Nanobody side chains at the interface with RsfS

A surface that mixes aromatic and aliphatic side chains with carboxylates poses a double problem: a binder must cover the nonpolar groups without leaving buried polar atoms unpaired. The target here, ribosomal silencing factor RsfS from Chloroflexota, presented such a surface across its strands and helices. All structures and binding effects below were predicted by computation, and none was measured.

Target sequence: MNTRWRHSLDALELARHIVDVVEDNKAQDIVLLDLRPDTVIADFFVICNGSSDRQLRALTDYIREGLKEDYKVRPFAVEGKPESGWVLLDYGDVVVHIFTAEQREFYGLESLWGEVANVLLSIQ

Starting nanobody: QLQLVESGGGLVQAGGSMRLSCAASGSISMSLMGWHRQAPGKQRELVAAIAYGLPYYDDSVKGRFTISRDNTKNTVYLQMNSLKVEDTAVYYCARKEGFDSMKEYWGQGTQVTVSS

Here is the predicted structure of the unmutated complex.
């Protein structure tokens, strides 16, 4: 198991870069949550919407390719499928959640996580 | 249809510990899993929830209860420590599943009784 402490990028800077990637590729309702210091699972969540299965796939690809090319960083895991309306990319200290709007509302995770996290950034 | 089966309830003395299990018939890796409880004459309330490792706890149980999941066994656990008489309730496992059906799934419940 690789340790989370071996990434060359600062976790906040990585999270902000991911926000830039998804914003540039027309993701909607982008939220950056700061989970520190109350959790050891991750430091930040990036949550955003894609408009379709196709856009969820495209956003996933843009993040993966962009981080690989720019920073030589690969995710520890990619979970879920675009057609399910929820894709998760685990970069260790940063976890990315890409939803369709319908699935985001159904799960209500942002409200639940808002009880334990601070919103650093919100882009509509 | 996904089934949820709770187990582990019973009688325990105040100050004691108990672990509840919720076995799911299918994968829970991309689900919001939760434990709710309903005491006699009261409304059902959320006790704890977990989504991708991030737990939530009601204030009444913080520091005493721990929710966890084992995706390889499709099982969610609620470890209950320092139990109080007011924790007496039927405990229900719940799952929110958005793929295909957008349904909430509930177990049948397991009784937890805390005696003084």
């Amino acid at each position: 198991m690789n340790t989370r402490w071996r990434h060359s990028l600062d976790a906040l800077e990585l999270a902000r870069h991911i926000v830039d990637v998804v914003e540039d590729n027309k993701a909607q309702d982008i939220v950056l949550l700061d989970l520190r210091p109350d959790t050891v699972i991750a430091d930040f969540f990036v949550i955003c919407n894609g408009s379709s299965d196709r856009q969820l796939r495209a956003l996933t690809d843009y993040i993966r390719e962009g981080l690989k090319e720019d920073y030589k960083v690969r995710p520890f895991a990619v979970e879920g499928k675009p057609e399910s309306g929820w894709v998760l990319l685990d970069y260790g200290d940063v976890v990315v959640h890409i939803f369709t709007a319908e699935q985001r509302e159904f799960y209500g995770l942002e409200s639940l996580w808002g009880e334990v996290a601070n919103v650093l950034l919100s882009i509509q | 249809q996904l089934q949820l089966v709770e187990s582990g309830g019973g009688l325990v003395q105040a100050g004691g510990s108990m672990r509840l299990s919720c076995a799911a018939s299918g994968s829970i890796s991309m689900s919001l899993m939760g434990w709710h409880r309903q005491a006699p004459g009261k409304q059902r309330e959320l006790v704890a929830a977990i989504a991708y490792g991030l737990p939530y706890y009601d204030d009444s149980v913080k520091g005493r209860f721990t929710i966890s999941r084992d995706n390889t066994k499709n099982t969610v656990y609620l470890q209950m420590n320092s139990l109080k008489v007011e924790d007496t309730a039927v405990y229900y496992c719940a799952r929110k599943e958005g793929f295909d059906s957008m349904k909430e799934y509930w177990g049948q419940g397991t009784q937890v009784t805390v005696s003084s």

Residues are numbered sequentially along each chain, without an antibody scheme. Initially, the binder loops CDR1 and CDR2 lay against both strand and helix residues, while CDR3 met mainly the helix carrying target Phe106 and Tyr107. Each round made one mutation in the reference, the best design so far, and was judged against it.

1. Met102→Trp in CDR3 weakened the modelled interaction and was not kept. The methionine had rested against target Glu102 and Phe106, whereas the variant could not be placed reliably. A rigid indole may have fitted this helix less easily than a flexible chain.

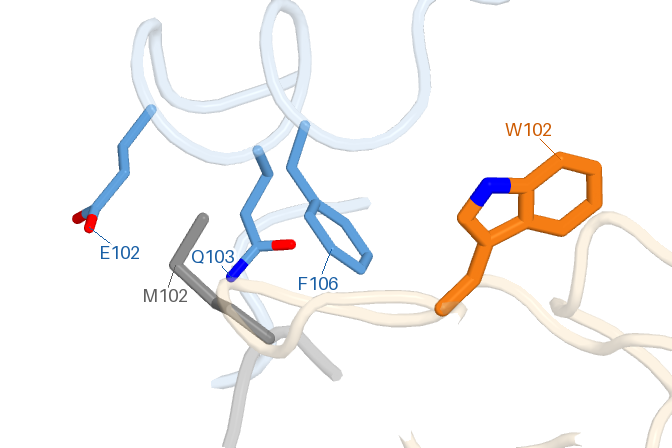
Met102→Trp overlaid on the earlier pose, with the old side chain gray, the new one orange, and target Glu102, Gln103 and Phe106 blue. Throughout, dashed lines are the polar contacts of just the one model drawn; a bond that most other predictions lack is treated as absent in the text.

2. Gly98→Met, also in CDR3, gave a weaker modelled interaction and was dropped. The glycine backbone had hydrogen-bonded to target Gln103 and Tyr107. No dependable complex emerged with methionine, perhaps because so close an approach left little room for a side chain.

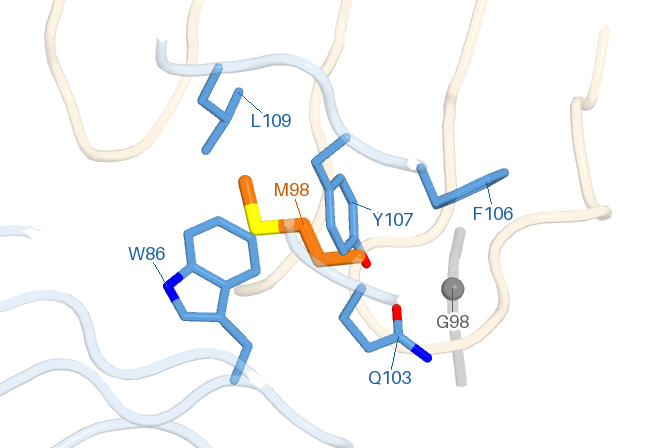
Gly98→Met overlaid on the earlier pose, with target Trp86, Gln103, Phe106, Tyr107 and Leu109.

3. Ala51→Val in CDR2 made the modelled interaction much stronger, and this variant became the reference. Alanine had touched only target Trp113, but valine also reached Trp86, plausibly filling a nonpolar gap between helix and strand. Elsewhere, binder Tyr56 gained contact with target Trp113, and binder Lys62 formed a salt bridge with target Asp38.

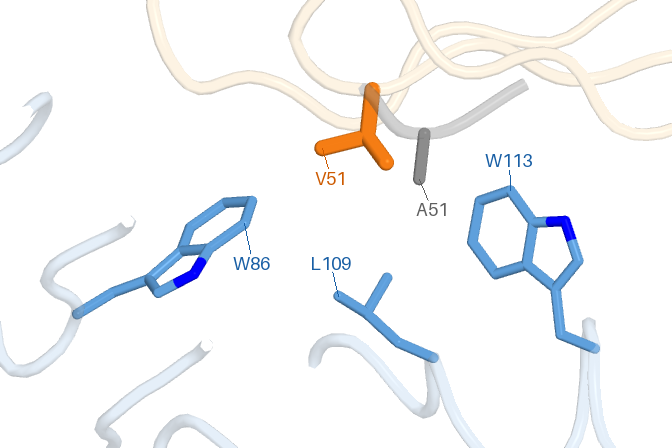
Ala51→Val with target Trp86, Leu109 and Trp113.

4. With Gly53→Arg in CDR2, the modelled interaction grew stronger, and the mutation was carried forward. Glycine had made no consistent contact. Arginine formed a salt bridge with target Asp90 and hydrogen bonds to the backbone of target Ile41 and Gly92, so its guanidinium group apparently suited both the acid and the nearby loops. Binder Tyr52 also picked up target Ala77.

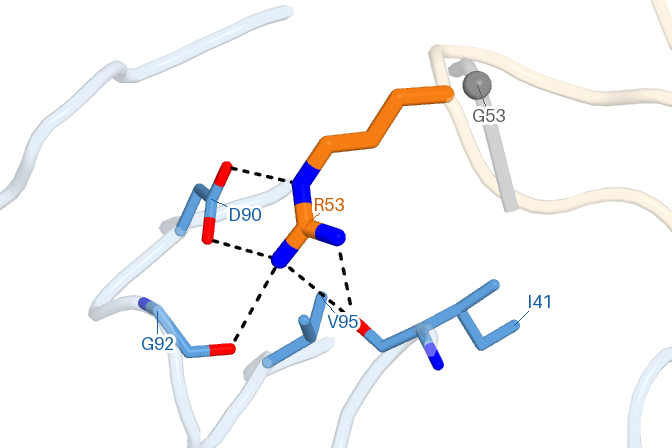
Gly53→Arg with target Ile41, Asp90, Gly92 and Val95.

5. Glu97→Asp in CDR3 left the modelled interaction essentially unchanged, and the reference stood. Both acids only grazed target Phe106 and Tyr107, so shortening the chain probably had little to disturb.

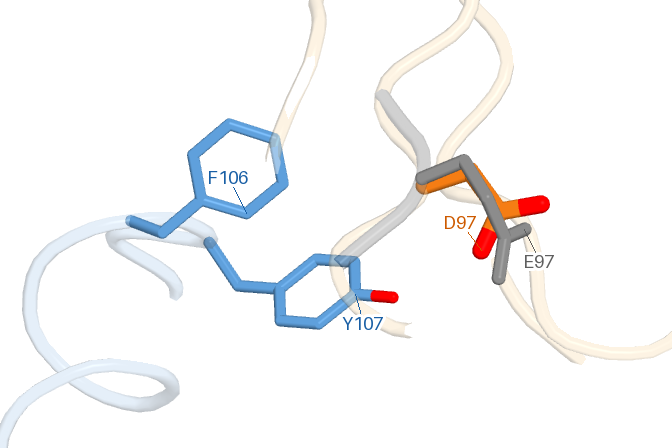
Glu97→Asp with target Phe106 and Tyr107.

6. Val51→Phe greatly weakened the modelled interaction and was discarded. In the current reference, valine leaned on target Trp86 alone, while the ring also reached Leu88, His97 and Leu109. Binder Leu32 gained target Leu109 and binder Pro55 a backbone hydrogen bond to target Trp113, but binder Tyr52 lost target Ala77. The added contacts did not explain the result, though the ring may have crowded the interface.

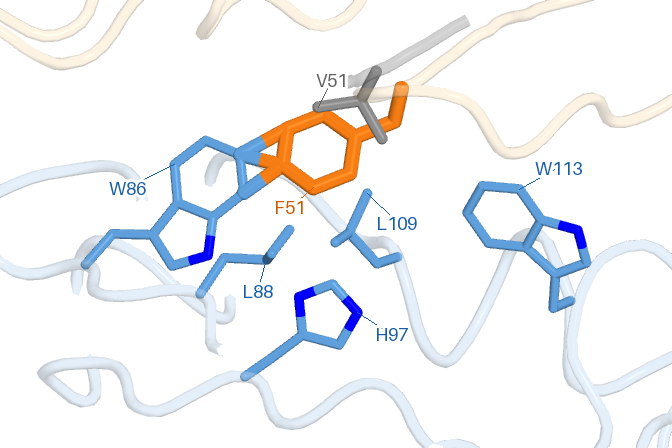
Val51→Phe with target Trp86, Leu88, His97, Leu109 and Trp113.

7. After Val51→Ile, the modelled interaction was weaker, so valine stayed. Isoleucine kept the contact with target Trp86 and added Trp113. Since both residues are nonpolar and β-branched, even one extra carbon seemed too much for the space.

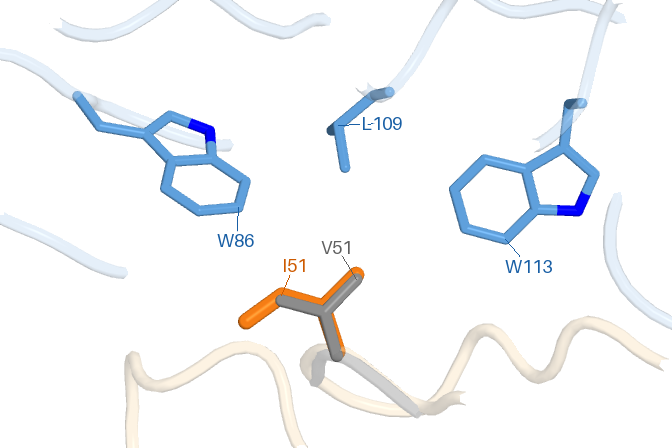
Val51→Ile with target Trp86, Leu109 and Trp113.

8. Val51→Leu weakened the modelled interaction too and was set aside. Leucine touched target Leu109 as well as Trp86. Again a larger residue reached further and fared worse, suggesting that fit mattered more than nonpolar area.

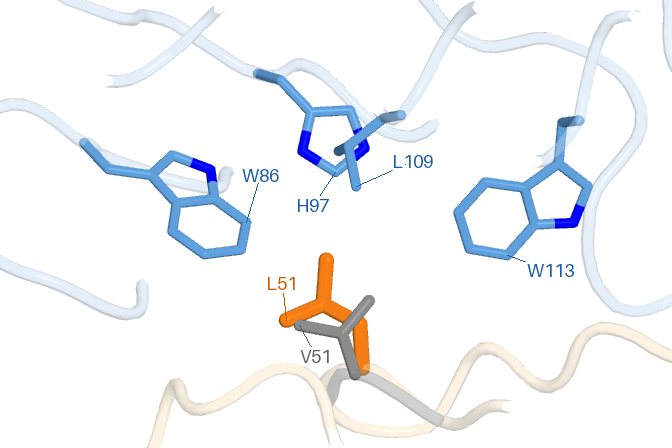
Val51→Leu with target Trp86, His97, Leu109 and Trp113.

9. Tyr56→Phe in CDR2 made no appreciable difference to the modelled interaction, and tyrosine was retained. Either ring lay against target Leu112 and Trp113, which implied that the hydroxyl added little on this nonpolar stretch of helix.

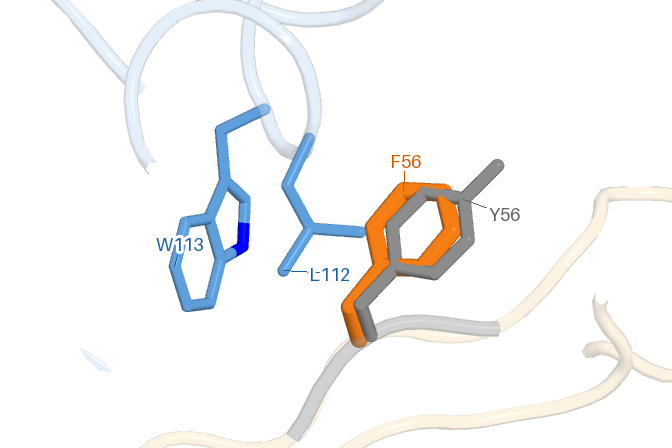
Tyr56→Phe with target Leu112 and Trp113.

10. Val51→Thr left the modelled interaction far weaker and was rejected. The variant had no trustworthy pose from which to read contacts. Threonine is close to valine in shape but exchanges a methyl for a hydroxyl, which would probably be costly to bury beside target Trp86.

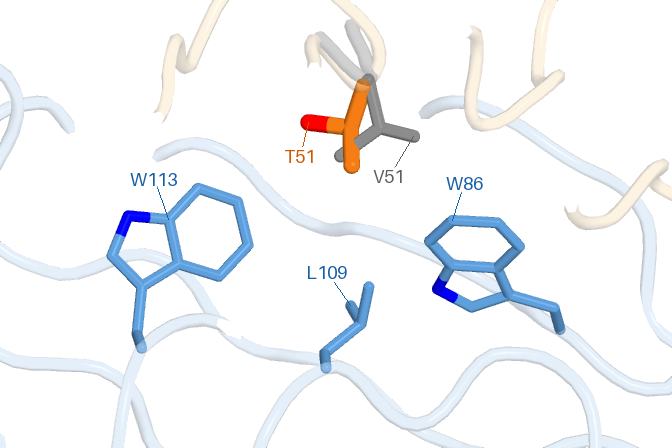
Val51→Thr overlaid on the earlier pose, with target Trp86, Leu109 and Trp113.

11. With Lys103→Arg in CDR3, the modelled interaction held about level, and the reference was unchanged. Each residue merely brushed target Phe106, and the two long, positive side chains appeared interchangeable.

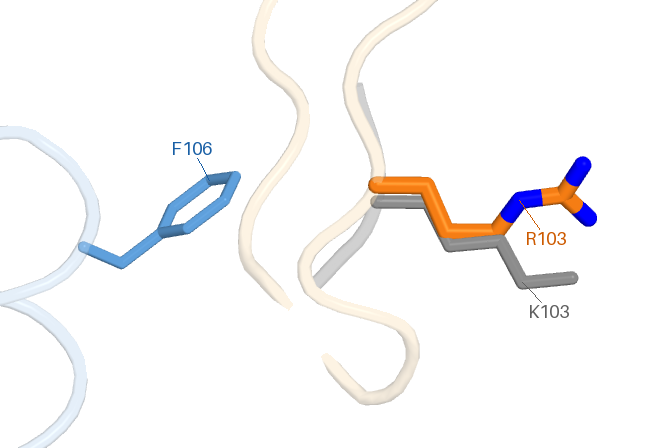
Lys103→Arg with target Phe106.

12. Tyr52→Arg in CDR2 sharply weakened the modelled interaction and was not adopted. Tyrosine had covered target Ala77, Glu79, Leu88 and Asp90 on the strands and hydrogen-bonded to Asp90. The variant's placement was uncertain. Despite the nearby acids, a positive charge apparently could not replace a flat ring tipped with a hydroxyl.

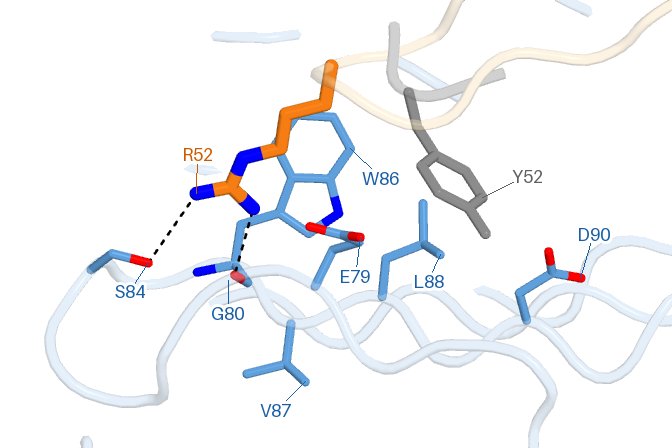
Tyr52→Arg with target residues including Glu79, Trp86, Leu88 and Asp90.

13. Lys96→Thr in CDR3 produced a weaker modelled interaction, so lysine remained. Threonine still touched target Phe106 and Tyr107, and binder Met30 gained target Leu88, but lysine's hydrogen bond to the Phe106 backbone disappeared. Threonine was presumably too short to supply it.

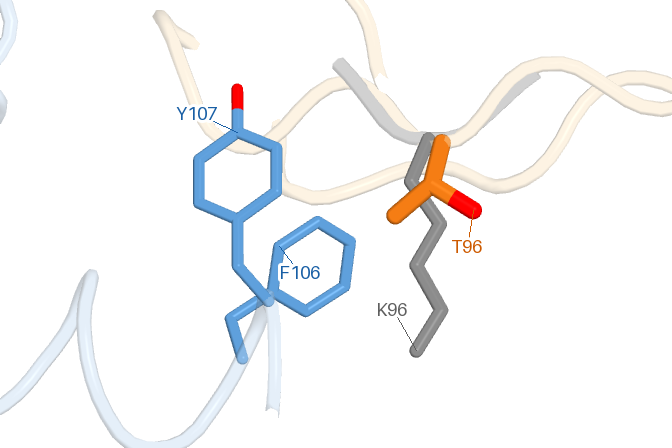
Lys96→Thr with target Phe106 and Tyr107.

14. Met30→His in CDR1 made the modelled interaction much weaker and was dropped. Methionine had lain across target Glu79, Gly80 and Trp86, and histidine kept only the first two. The stiffer, more polar imidazole seemed a poor substitute for a thioether against the tryptophan.

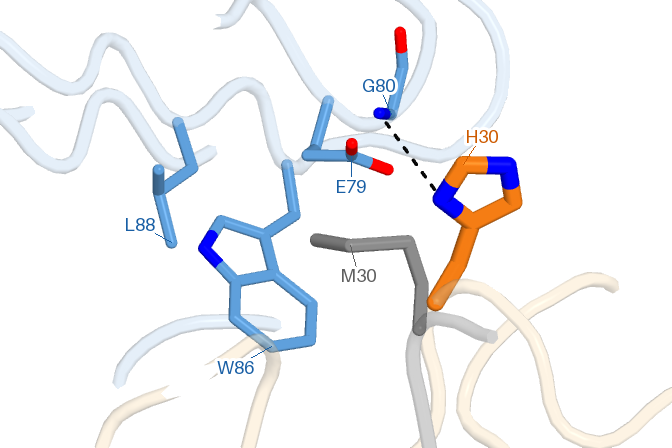
Met30→His with target Glu79, Gly80, Trp86 and Leu88.

15. Following Gly98→Asp, the modelled interaction became weaker, and glycine was kept. Aspartate preserved the backbone hydrogen bonds to target Gln103 and Tyr107 and added packing against Tyr107, so the contacts did not account for the loss. Backbone strain or a partly buried charge may have contributed.

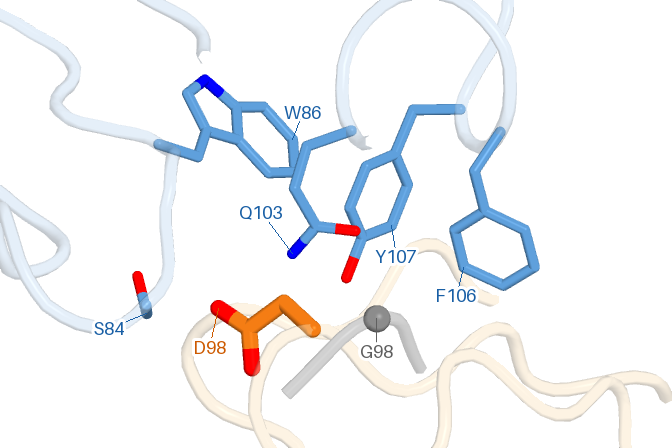
Gly98→Asp with target Ser84, Trp86, Gln103, Phe106 and Tyr107.

16. Met30→Asn weakened the modelled interaction and was not carried forward. Asparagine only skimmed target Glu79, Gly80, Trp86 and Tyr107, where methionine had settled against the first three. As with histidine, poorer packing on Trp86 was a likely cause.

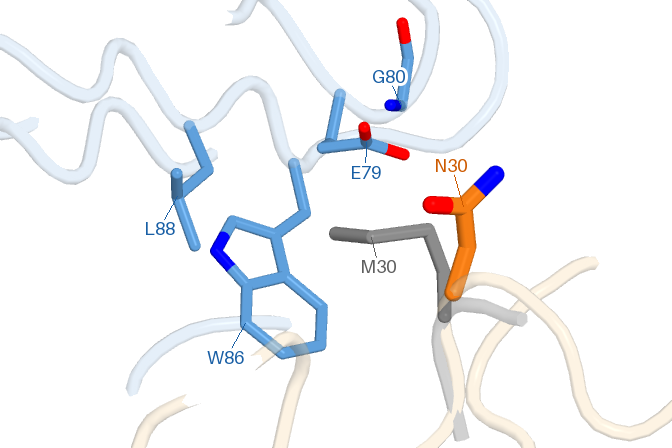
Met30→Asn with target Glu79, Gly80, Trp86 and Leu88.

17. Lys103→Val gave a far weaker modelled interaction and was discarded. Lysine had scarcely met target Phe106, and valine made no lasting contact. Elsewhere, binder Glu97 and Phe99 gained target Phe106 and Leu112, respectively, while binder Tyr52 and Tyr56 lost target Ala77 and Trp113. Binder Lys96 also lost its hydrogen bond to target Phe106. This pattern suggested an indirect effect, perhaps a reshaping of CDR3 by the short, branched residue.

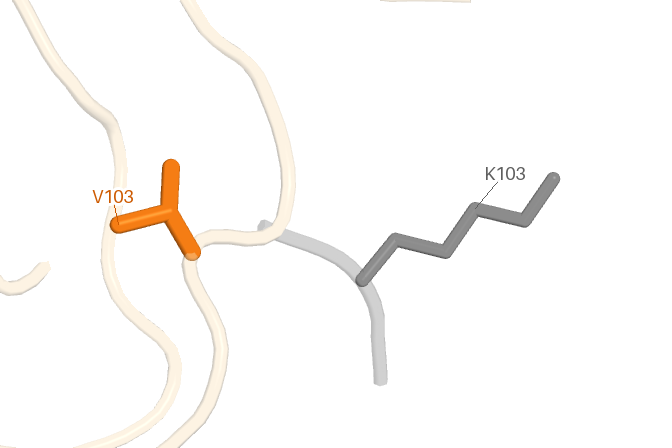
Lys103→Val with the old binder overlaid on the new pose and no target residue near enough to draw.

18. Phe99→Gly in CDR3 strengthened the modelled interaction and entered the reference. The ring had rested on target Ser84, whereas glycine made a backbone hydrogen bond to target Gln103. Binder Gly98 gave up its own bond to that glutamine, and binder Met102 now packed against it. Removing the ring may have let the loop settle better along the helix.

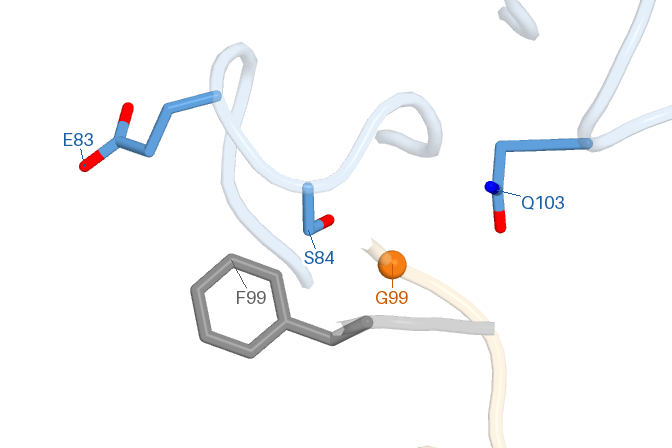
Phe99→Gly with target Glu83, Ser84 and Gln103.

The best design overall carried Ala51→Val + Gly53→Arg + Phe99→Gly. Its modelled interaction was much stronger than that of the starting nanobody, and its interface was predicted with confidence.

Final sequence: QLQLVESGGGLVQAGGSMRLSCAASGSISMSLMGWHRQAPGKQRELVAAIVYRLPYYDDSVKGRFTISRDNTKNTVYLQMNSLKVEDTAVYYCARKEGGDSMKEYWGQGTQVTVSS

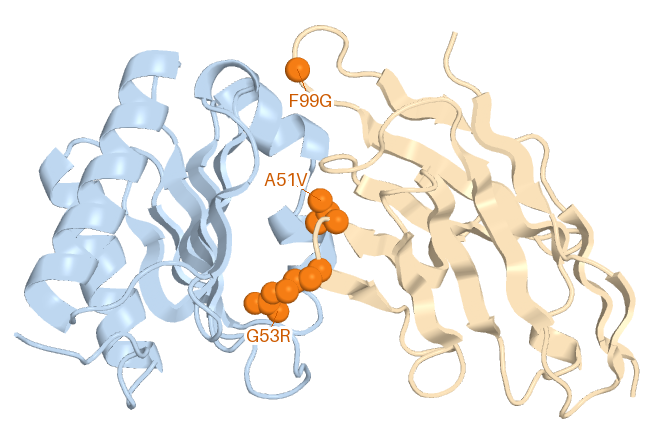
The final complex, with the target pale blue, the binder pale orange and the side chains that differ from the start as orange spheres.

Against the strands of RsfS, the predictions favored closely fitted nonpolar residues beside well-paired polar ones. Target Trp86 was best served by a flexible methionine at binder position 30 and by valine at 51, where smaller, larger and polar alternatives all did worse. Target Asp90 took a hydrogen bond from binder Tyr52 and a salt bridge from binder Arg53. Either tyrosine or phenylalanine at binder position 56 covered target Leu112 and Trp113. Binder Leu32, Leu54 and Pro55 also lined the interface but were never varied.

Along the helix bearing target Gln103, Phe106 and Tyr107, the predictions favored a binder with glycines at 98 and 99 offering backbone hydrogen bonds, a long donor at 96 and methionine at 102. Binder position 103 did best with lysine or arginine, despite hardly touching the target. The changes to avoid in the binder were polar residues at 30 or 51, extra bulk at 51, 98 or 102, arginine in place of Tyr52, and short, branched residues at 96 or 103.